The target is an ArsR/SmtB family transcription factor from Caldimonas, or possibly one domain of it. The binder is a nanobody, and its site spans helical surface, a stretch of strand and nearby loops, mixing hydrophobic side chains with charged ones. Every structure and binding outcome here is computed, and none has been measured.

Target sequence: MSETRTDLAQHDAQLVFEQAAELFGLLAAPMRLRIISELCEGERNVSQLLERTGATQANMSQHLAMLYRAGVLTRRRDGSQVYYRLGDRRLAGLCRTLCTDVAAGLHASVPRDP

Starting nanobody: EVQLAESGGGLVEPGGSLRLSCAASGRTSGIFMMGWGRQAPGKQRELVATISTIGITYYVDSVKGRFTISRDNAKNTVYLQMNSLKPEDTAVYYCNAERDIGEGDFEDSWGQGTQVTVSS

Predicted complex (target, then binder):
């Protein structure tokens, strides 16, 4: 049975806010922002991510599972290695924009040379 | 076990369109990701598009702007709208579902595939 246009529009709007809230929750962890940043230039396996972030394996596995389950990351297996990469580059772009703005604010608080 | 039923493949001319659909049945609780992979003759299967239950999508670069994935979570059904088809898109397209089976373990399921052929 096909829904009316009004019902579909209300359904879509509700889904938008629910999905946006889930996405913001994913970004509400410094380690997950760091993982997204580390994957901007290409895929990495778990050992490479551990090396670059300094996280424990258990902590990294937890964050990777959260990002993967949400669809932020995709993965492929190559032998015994699992490689992760960004699936949704729009989210990475949002994160980069926000982090760039935060960094700019930190620089603006530094006295300028006369 | 998750059972995946693909439909919508066929023969189409370059520039044409096809819409694939895939319904999951059986042990569908815990499905968090649905999508499509494809395998051309003599090549490895590649992931084409995925969509999570919260609507985050992934597309391989070669199909961005031409393919659109969508999902009906209530029906455990995923769709792939394929526009501006090219001969390079010729492949068997496989439906994929990934299920959270608990304790941090995930289970992949793949359909039997549907042939898409793009030729003049």

Residues are numbered sequentially along each chain, not by an antibody scheme. At the start, the nanobody's CDR2 loop lies against target Glu22, Ala70 to Val72, Thr74 and Gly87, while CDR1 and CDR3 meet target Tyr68 and Arg69. Every substitution is in the nanobody, and each round is built on and compared with the best design so far.

What do Thr57Glu and Tyr58Asn do in CDR2?

Result: The variant is a far better predicted binder, and both substitutions carry forward. Like the tyrosine, Asn58 rests against target Thr74 and Gly87, but its amide also hydrogen bonds to the backbone of Gly71. Thr57 only grazed the target and Glu57 makes no lasting contact, so the new bond is the likelier explanation.

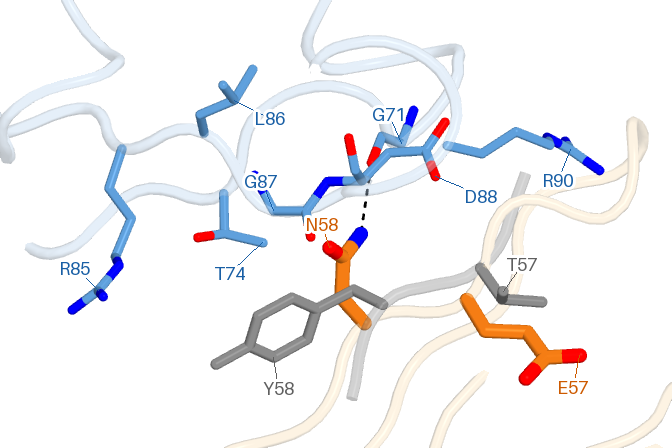
Tyr58Asn and Thr57Glu near target Gly71, Thr74 and Gly87, with old side chains in gray, new ones in orange and target residues in blue. These views use one predicted model apiece and draw its polar contacts as dashes; some don't hold up in repeat predictions, and the text doesn't count them.

How does the design fare with Phe32Tyr, Ile56Val and Asp100Met, one in each CDR?

Result: It ranks lower. Tyr32 keeps the contacts with target Tyr68 and Arg69, and Val56 still touches target Gly71 while adding Asp88. Met100 lies against target Arg69 without the aspartate's salt bridge, and binder Phe106 leaves target Tyr68. Either loss could contribute.

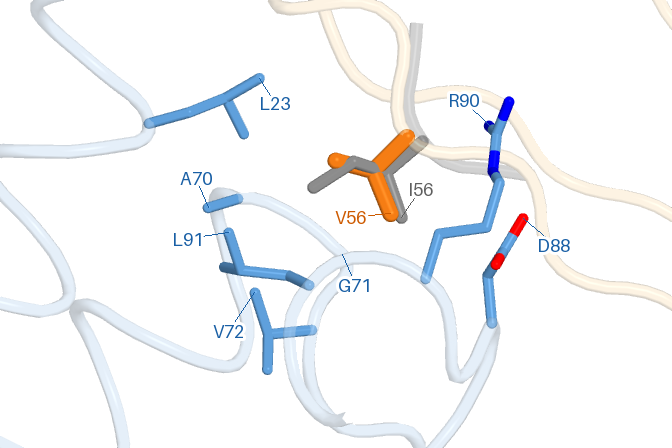
Ile56Val beside target Gly71 and Asp88.

What happens with Gly55Ala and Ile56Phe in CDR2?

Result: The pair is predicted to diminish binding. Ala55 brushes target Gln19, where glycine had no stable contact, and Phe56 extends the isoleucine's contact with target Gly71 to Leu23 and Val72. These added contacts do not explain the drop.

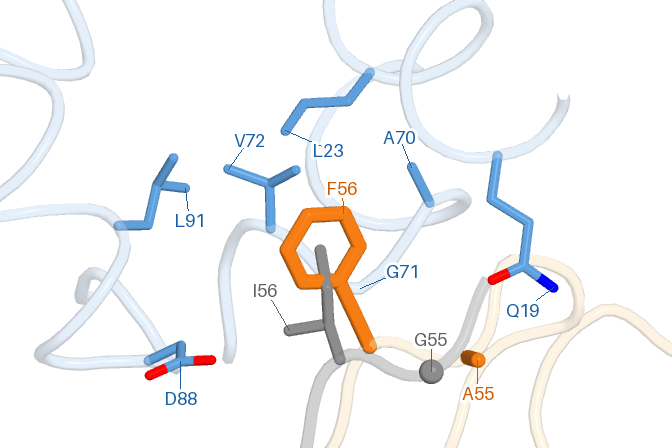
Ile56Phe and Gly55Ala near target Gln19, Leu23, Gly71 and Val72.

What about Phe32Tyr in CDR1 with Ile54Pro and Ile56Pro in CDR2?

Result: The variant ranks far lower, with no reliably predicted binding position. The isoleucines had covered target Glu22, Ala70 and Gly71. Proline restricts the backbone, so two of them may distort CDR2.

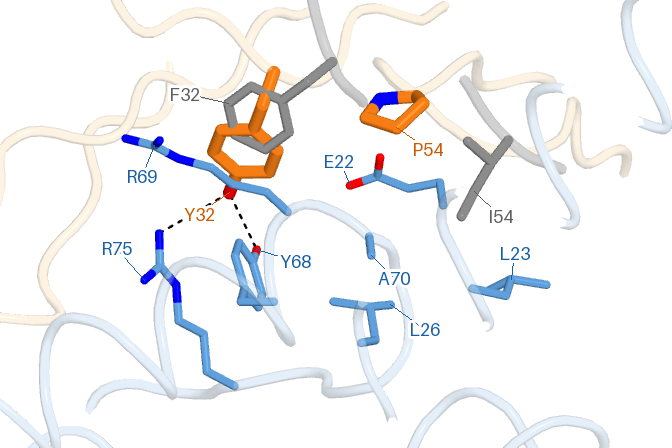
Phe32Tyr and Ile54Pro near target Glu22, Tyr68, Arg69 and Ala70.

How do Gly55Tyr and Ile56Gln combine with Glu98Leu in CDR3?

Result: They are expected to reduce affinity sharply, and the complex becomes uncertain. Glu98 had a hydrogen bond to target Tyr68 and a salt bridge to Arg75, neither possible for leucine's side chain. Added bulk at 55 and polarity at 56 may also disturb CDR2.

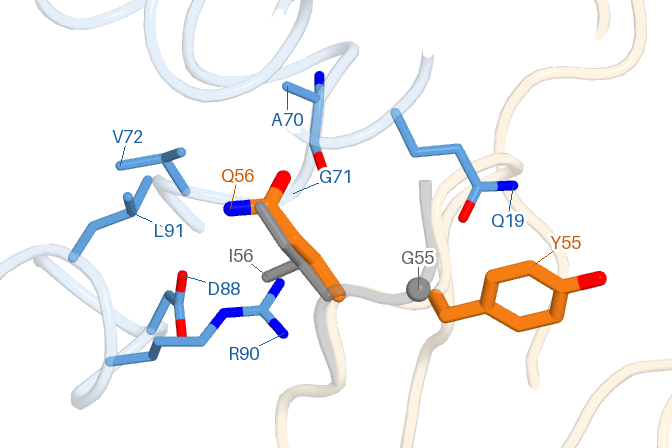
Ile56Gln and Gly55Tyr, overlaid on the earlier design's pose, near target Gln19, Gly71 and Val72.

What follows from Ser52Tyr and Gly55Asp in CDR2?

Result: This is a much poorer predicted binder, with no trustworthy placement. Ser52 sat against target Ala70 and hydrogen bonded to its backbone. A tyrosine ring is probably too large to reproduce that close approach, though losing the flexible glycine may matter too.

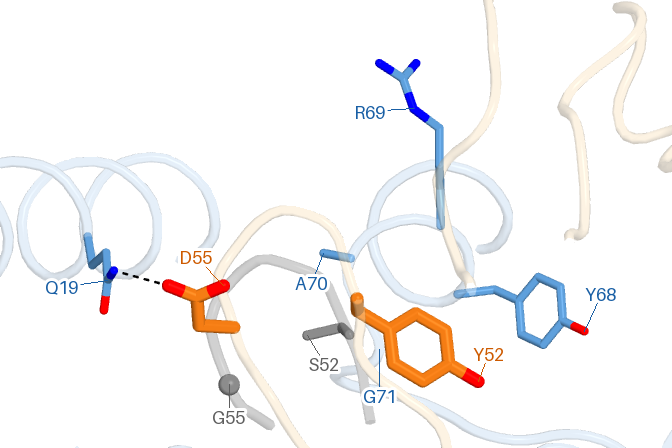
Ser52Tyr and Gly55Asp near target Gln19, Ala70 and Gly71.

What is the effect of Phe32Leu, Gly55Ser and Asp100Asn?

Result: The design ranks far lower and cannot be placed with confidence. It gives up the aromatic ring against target Tyr68 and Arg69, the CDR2 glycine and the charge that paired with Arg69. Their separate costs are unknown.

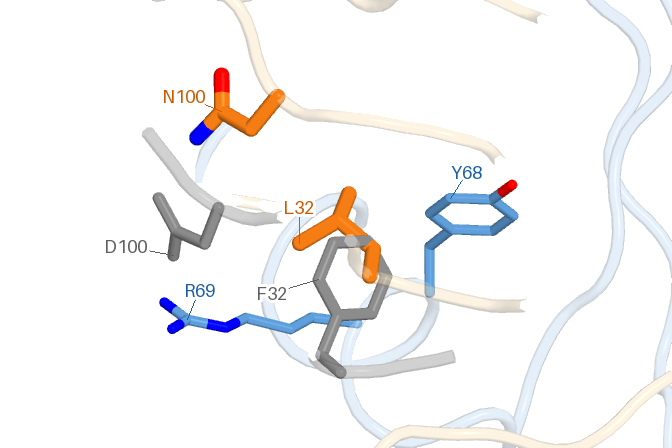
Phe32Leu and Asp100Asn beside target Tyr68 and Arg69.

And Phe32Glu together with Glu98Leu and Asp100Val?

Result: These are predicted to diminish binding greatly, leaving the docking unresolved. The original residues all engaged target Tyr68, Arg69 or Arg75. An acid at 32 apparently cannot make up for removing one ring and two salt bridges.

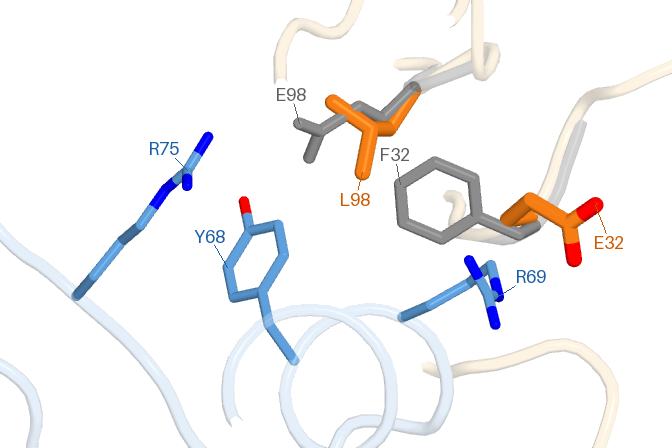
Glu98Leu and Phe32Glu, overlaid on the earlier design's pose, near target Tyr68, Arg69 and Arg75.

What do Asp100Ala, Glu103Pro and Gly104Thr do in CDR3?

Result: The variant is a better predicted binder, and all three carry forward. Positions 103 and 104 had no persistent contacts. Now Pro103 grazes target Ala65 and Arg69, Thr104 rests on Ser61 and Ala65, and binder Phe106 also reaches Ala65. Ala100 only skims Arg69, so broader coverage of this helix, perhaps with a stiffer loop, seems to outweigh the lost salt bridge.

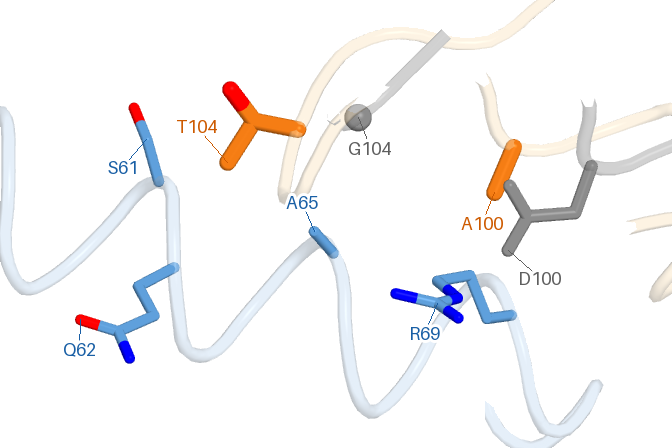
Gly104Thr and Asp100Ala near target Ser61, Ala65 and Arg69.

How does the design respond to Phe32Pro and Gly55Val?

Result: It ranks far lower, with no dependable model of the complex. Proline removes the ring that met target Tyr68 and Arg69. Valine puts a branched side chain where glycine lightly touched target Gln19, which may strain the loop.

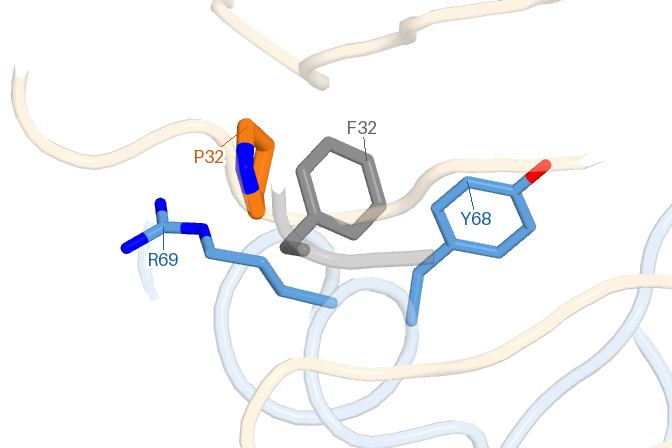
Phe32Pro beside target Tyr68 and Arg69.

What comes of Phe32Gly, Ser52Asn and Ile54Val?

Result: The trio is expected to reduce affinity substantially, and the binder's position is unclear. Position 32 loses its side chain, while both CDR2 substitutions alter residues that fitted against target Ala70. Disturbing both patches at once may leave too little to anchor the nanobody.

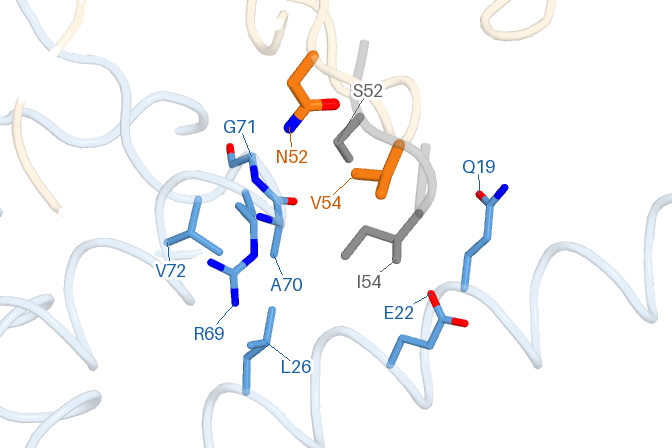
Ile54Val and Ser52Asn near target Glu22 and Ala70.

What about Phe32Ser, Ile54Thr and Ile56Met?

Result: The variant is a far poorer predicted binder and lacks a credible docking. Small polar residues replace hydrophobic ones that covered target Tyr68, Arg69, Glu22 and Ala70, a plausible cost. Methionine also replaces an isoleucine that by now lay against target Leu23, Gly71 and Val72.

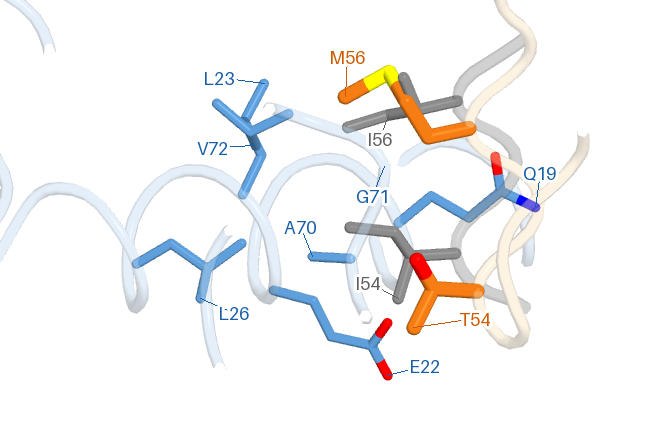
Ile56Met and Ile54Thr near target Glu22, Leu23, Ala70 and Val72.

How does Ile54Leu in CDR2 fare with Phe106Asp and Asp108Glu in CDR3?

Result: The set is predicted to boost binding, and all three carry forward. Leu54 keeps target Glu22 and Ala70 and adds hydrophobic Leu23. Position 106 trades packing on target Ala65, Tyr68 and Arg69 for salt bridges to Arg69 and Arg75. The backbones of binder Gly102, Pro103 and Asp105 now hydrogen bond to Arg69, although Thr104 leaves Ala65. Neither acid at 108 holds a contact, so the gain probably comes from Leu54, the polar network or both.

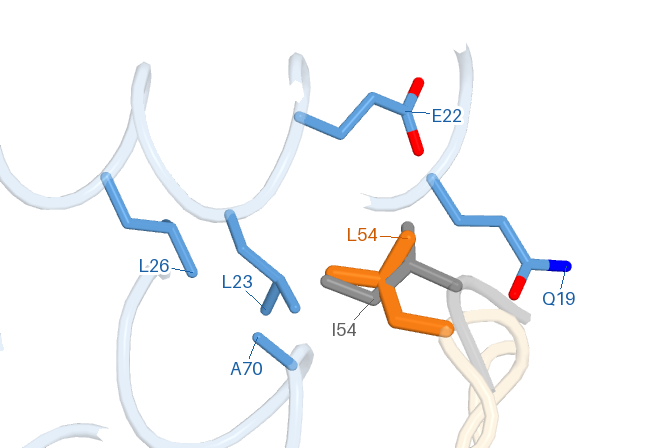
Ile54Leu near target Glu22, Leu23 and Ala70.

What happens with Met33Tyr in CDR1, Ser52Trp and Thr104Ala?

Result: The design ranks much lower. Trp52 lies on target Tyr68, Arg69 and Gly71 but lacks serine's bond to Ala70, and binder Asn58 loses its hydrogen bond and packing, suggesting that the bulky ring displaces CDR2. Ala104 only brushes the helix where threonine packed on target Ser61 and Gln62. Position 33 makes faint contact either way.

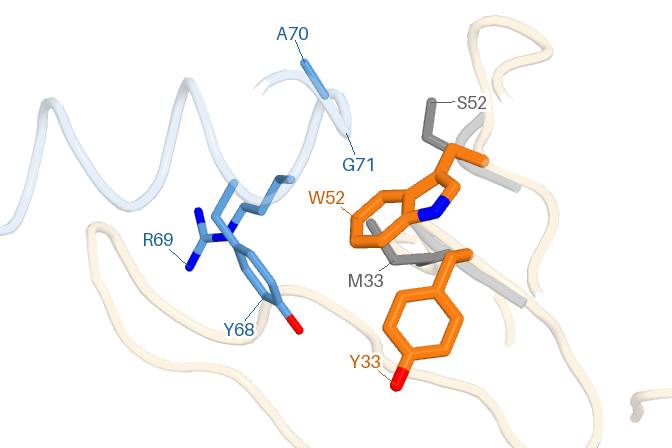
Ser52Trp and Met33Tyr near target Tyr68, Arg69, Ala70 and Gly71.

What do Met33Leu, Asn58Tyr and Ala100Glu do together?

Result: They make a poorer predicted binder. Glu100 gains a salt bridge to target Arg69, and Leu33 remains peripheral. Tyr58 keeps the packing on target Thr74 and Gly87 but loses the bond to Gly71, which fits the earlier inference that this bond matters.

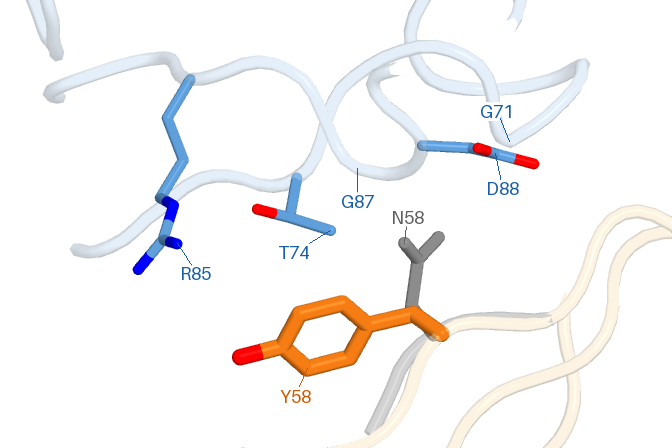
Asn58Tyr beside target Gly71, Thr74 and Gly87.

And Met34Leu in CDR1 with Ala100Glu and Asp106Phe?

Result: These are expected to reduce affinity. Position 34 stays out of contact, and Glu100 again pairs with target Arg69. Phe106 regains its packing but forfeits both salt bridges, while binder Gly102 and Asp105 lose their bonds to Arg69 and Ile56 leaves target Asp88. One new ion pair seems a poor exchange for that network.

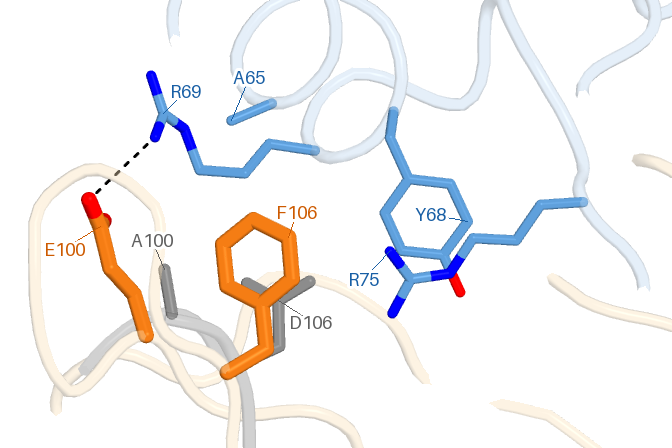
Asp106Phe and Ala100Glu near target Tyr68, Arg69 and Arg75.

How do Leu54Ala and Pro103Tyr fare?

Result: The variant ranks lower. Tyr103 keeps the backbone bond to target Arg69 and adds contact with Gln62, and binder Thr104 regains Ala65. Ala54, however, retains only target Ala70, losing Glu22 and Leu23. That lost packing is a likely cause, though proline's rigidity may count too.

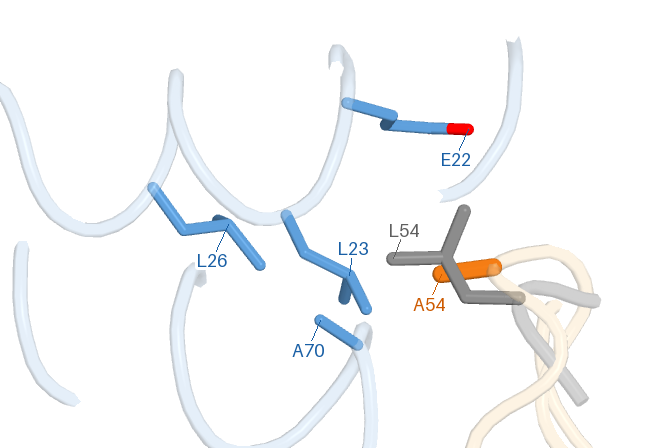
Leu54Ala near target Glu22, Leu23 and Ala70.

The best design overall carries Ile54Leu, Thr57Glu, Tyr58Asn, Asp100Ala, Glu103Pro, Gly104Thr, Phe106Asp and Asp108Glu. It is a far better predicted binder than the start, with a moderately confident modelled interface.

Final nanobody: EVQLAESGGGLVEPGGSLRLSCAASGRTSGIFMMGWGRQAPGKQRELVATISTLGIENYVDSVKGRFTISRDNAKNTVYLQMNSLKPEDTAVYYCNAERAIGPTDDEESWGQGTQVTVSS

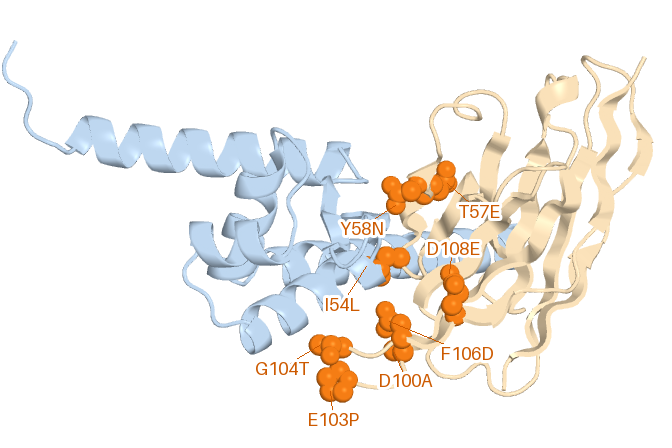
The final complex, with the target in pale blue, the binder in pale orange and side chains that differ from the start as orange spheres.

So what does this target want? No substitution was tested alone, so individual preferences are inferences. In CDR2, the predictions favor small polar side chains that bond to the target's backbone, Ser52 to Ala70 and Asn58 to Gly71. Between them, they favor aliphatic packing: Leu54 on target Glu22, Leu23 and Ala70, and Ile56 on Gly71 and Asp88.

Around target Tyr68 and Arg69, they favor the ring of binder Phe32, with Glu98 hydrogen bonding to the tyrosine. In CDR3, they favor Thr104 against target Ser61 and Gln62, a loop whose backbone bonds to Arg69, and an aspartate at 106 pairing with both Arg69 and Arg75. A salt bridge from position 100 appears dispensable.

The predictions argue against bulk at 52, small residues at 54, prolines in CDR2 and a return to aromatics at 58 or 106. Every variant that replaces binder Phe32, Gly55, Ile56 or Glu98 also ranks lower, so these are best left alone.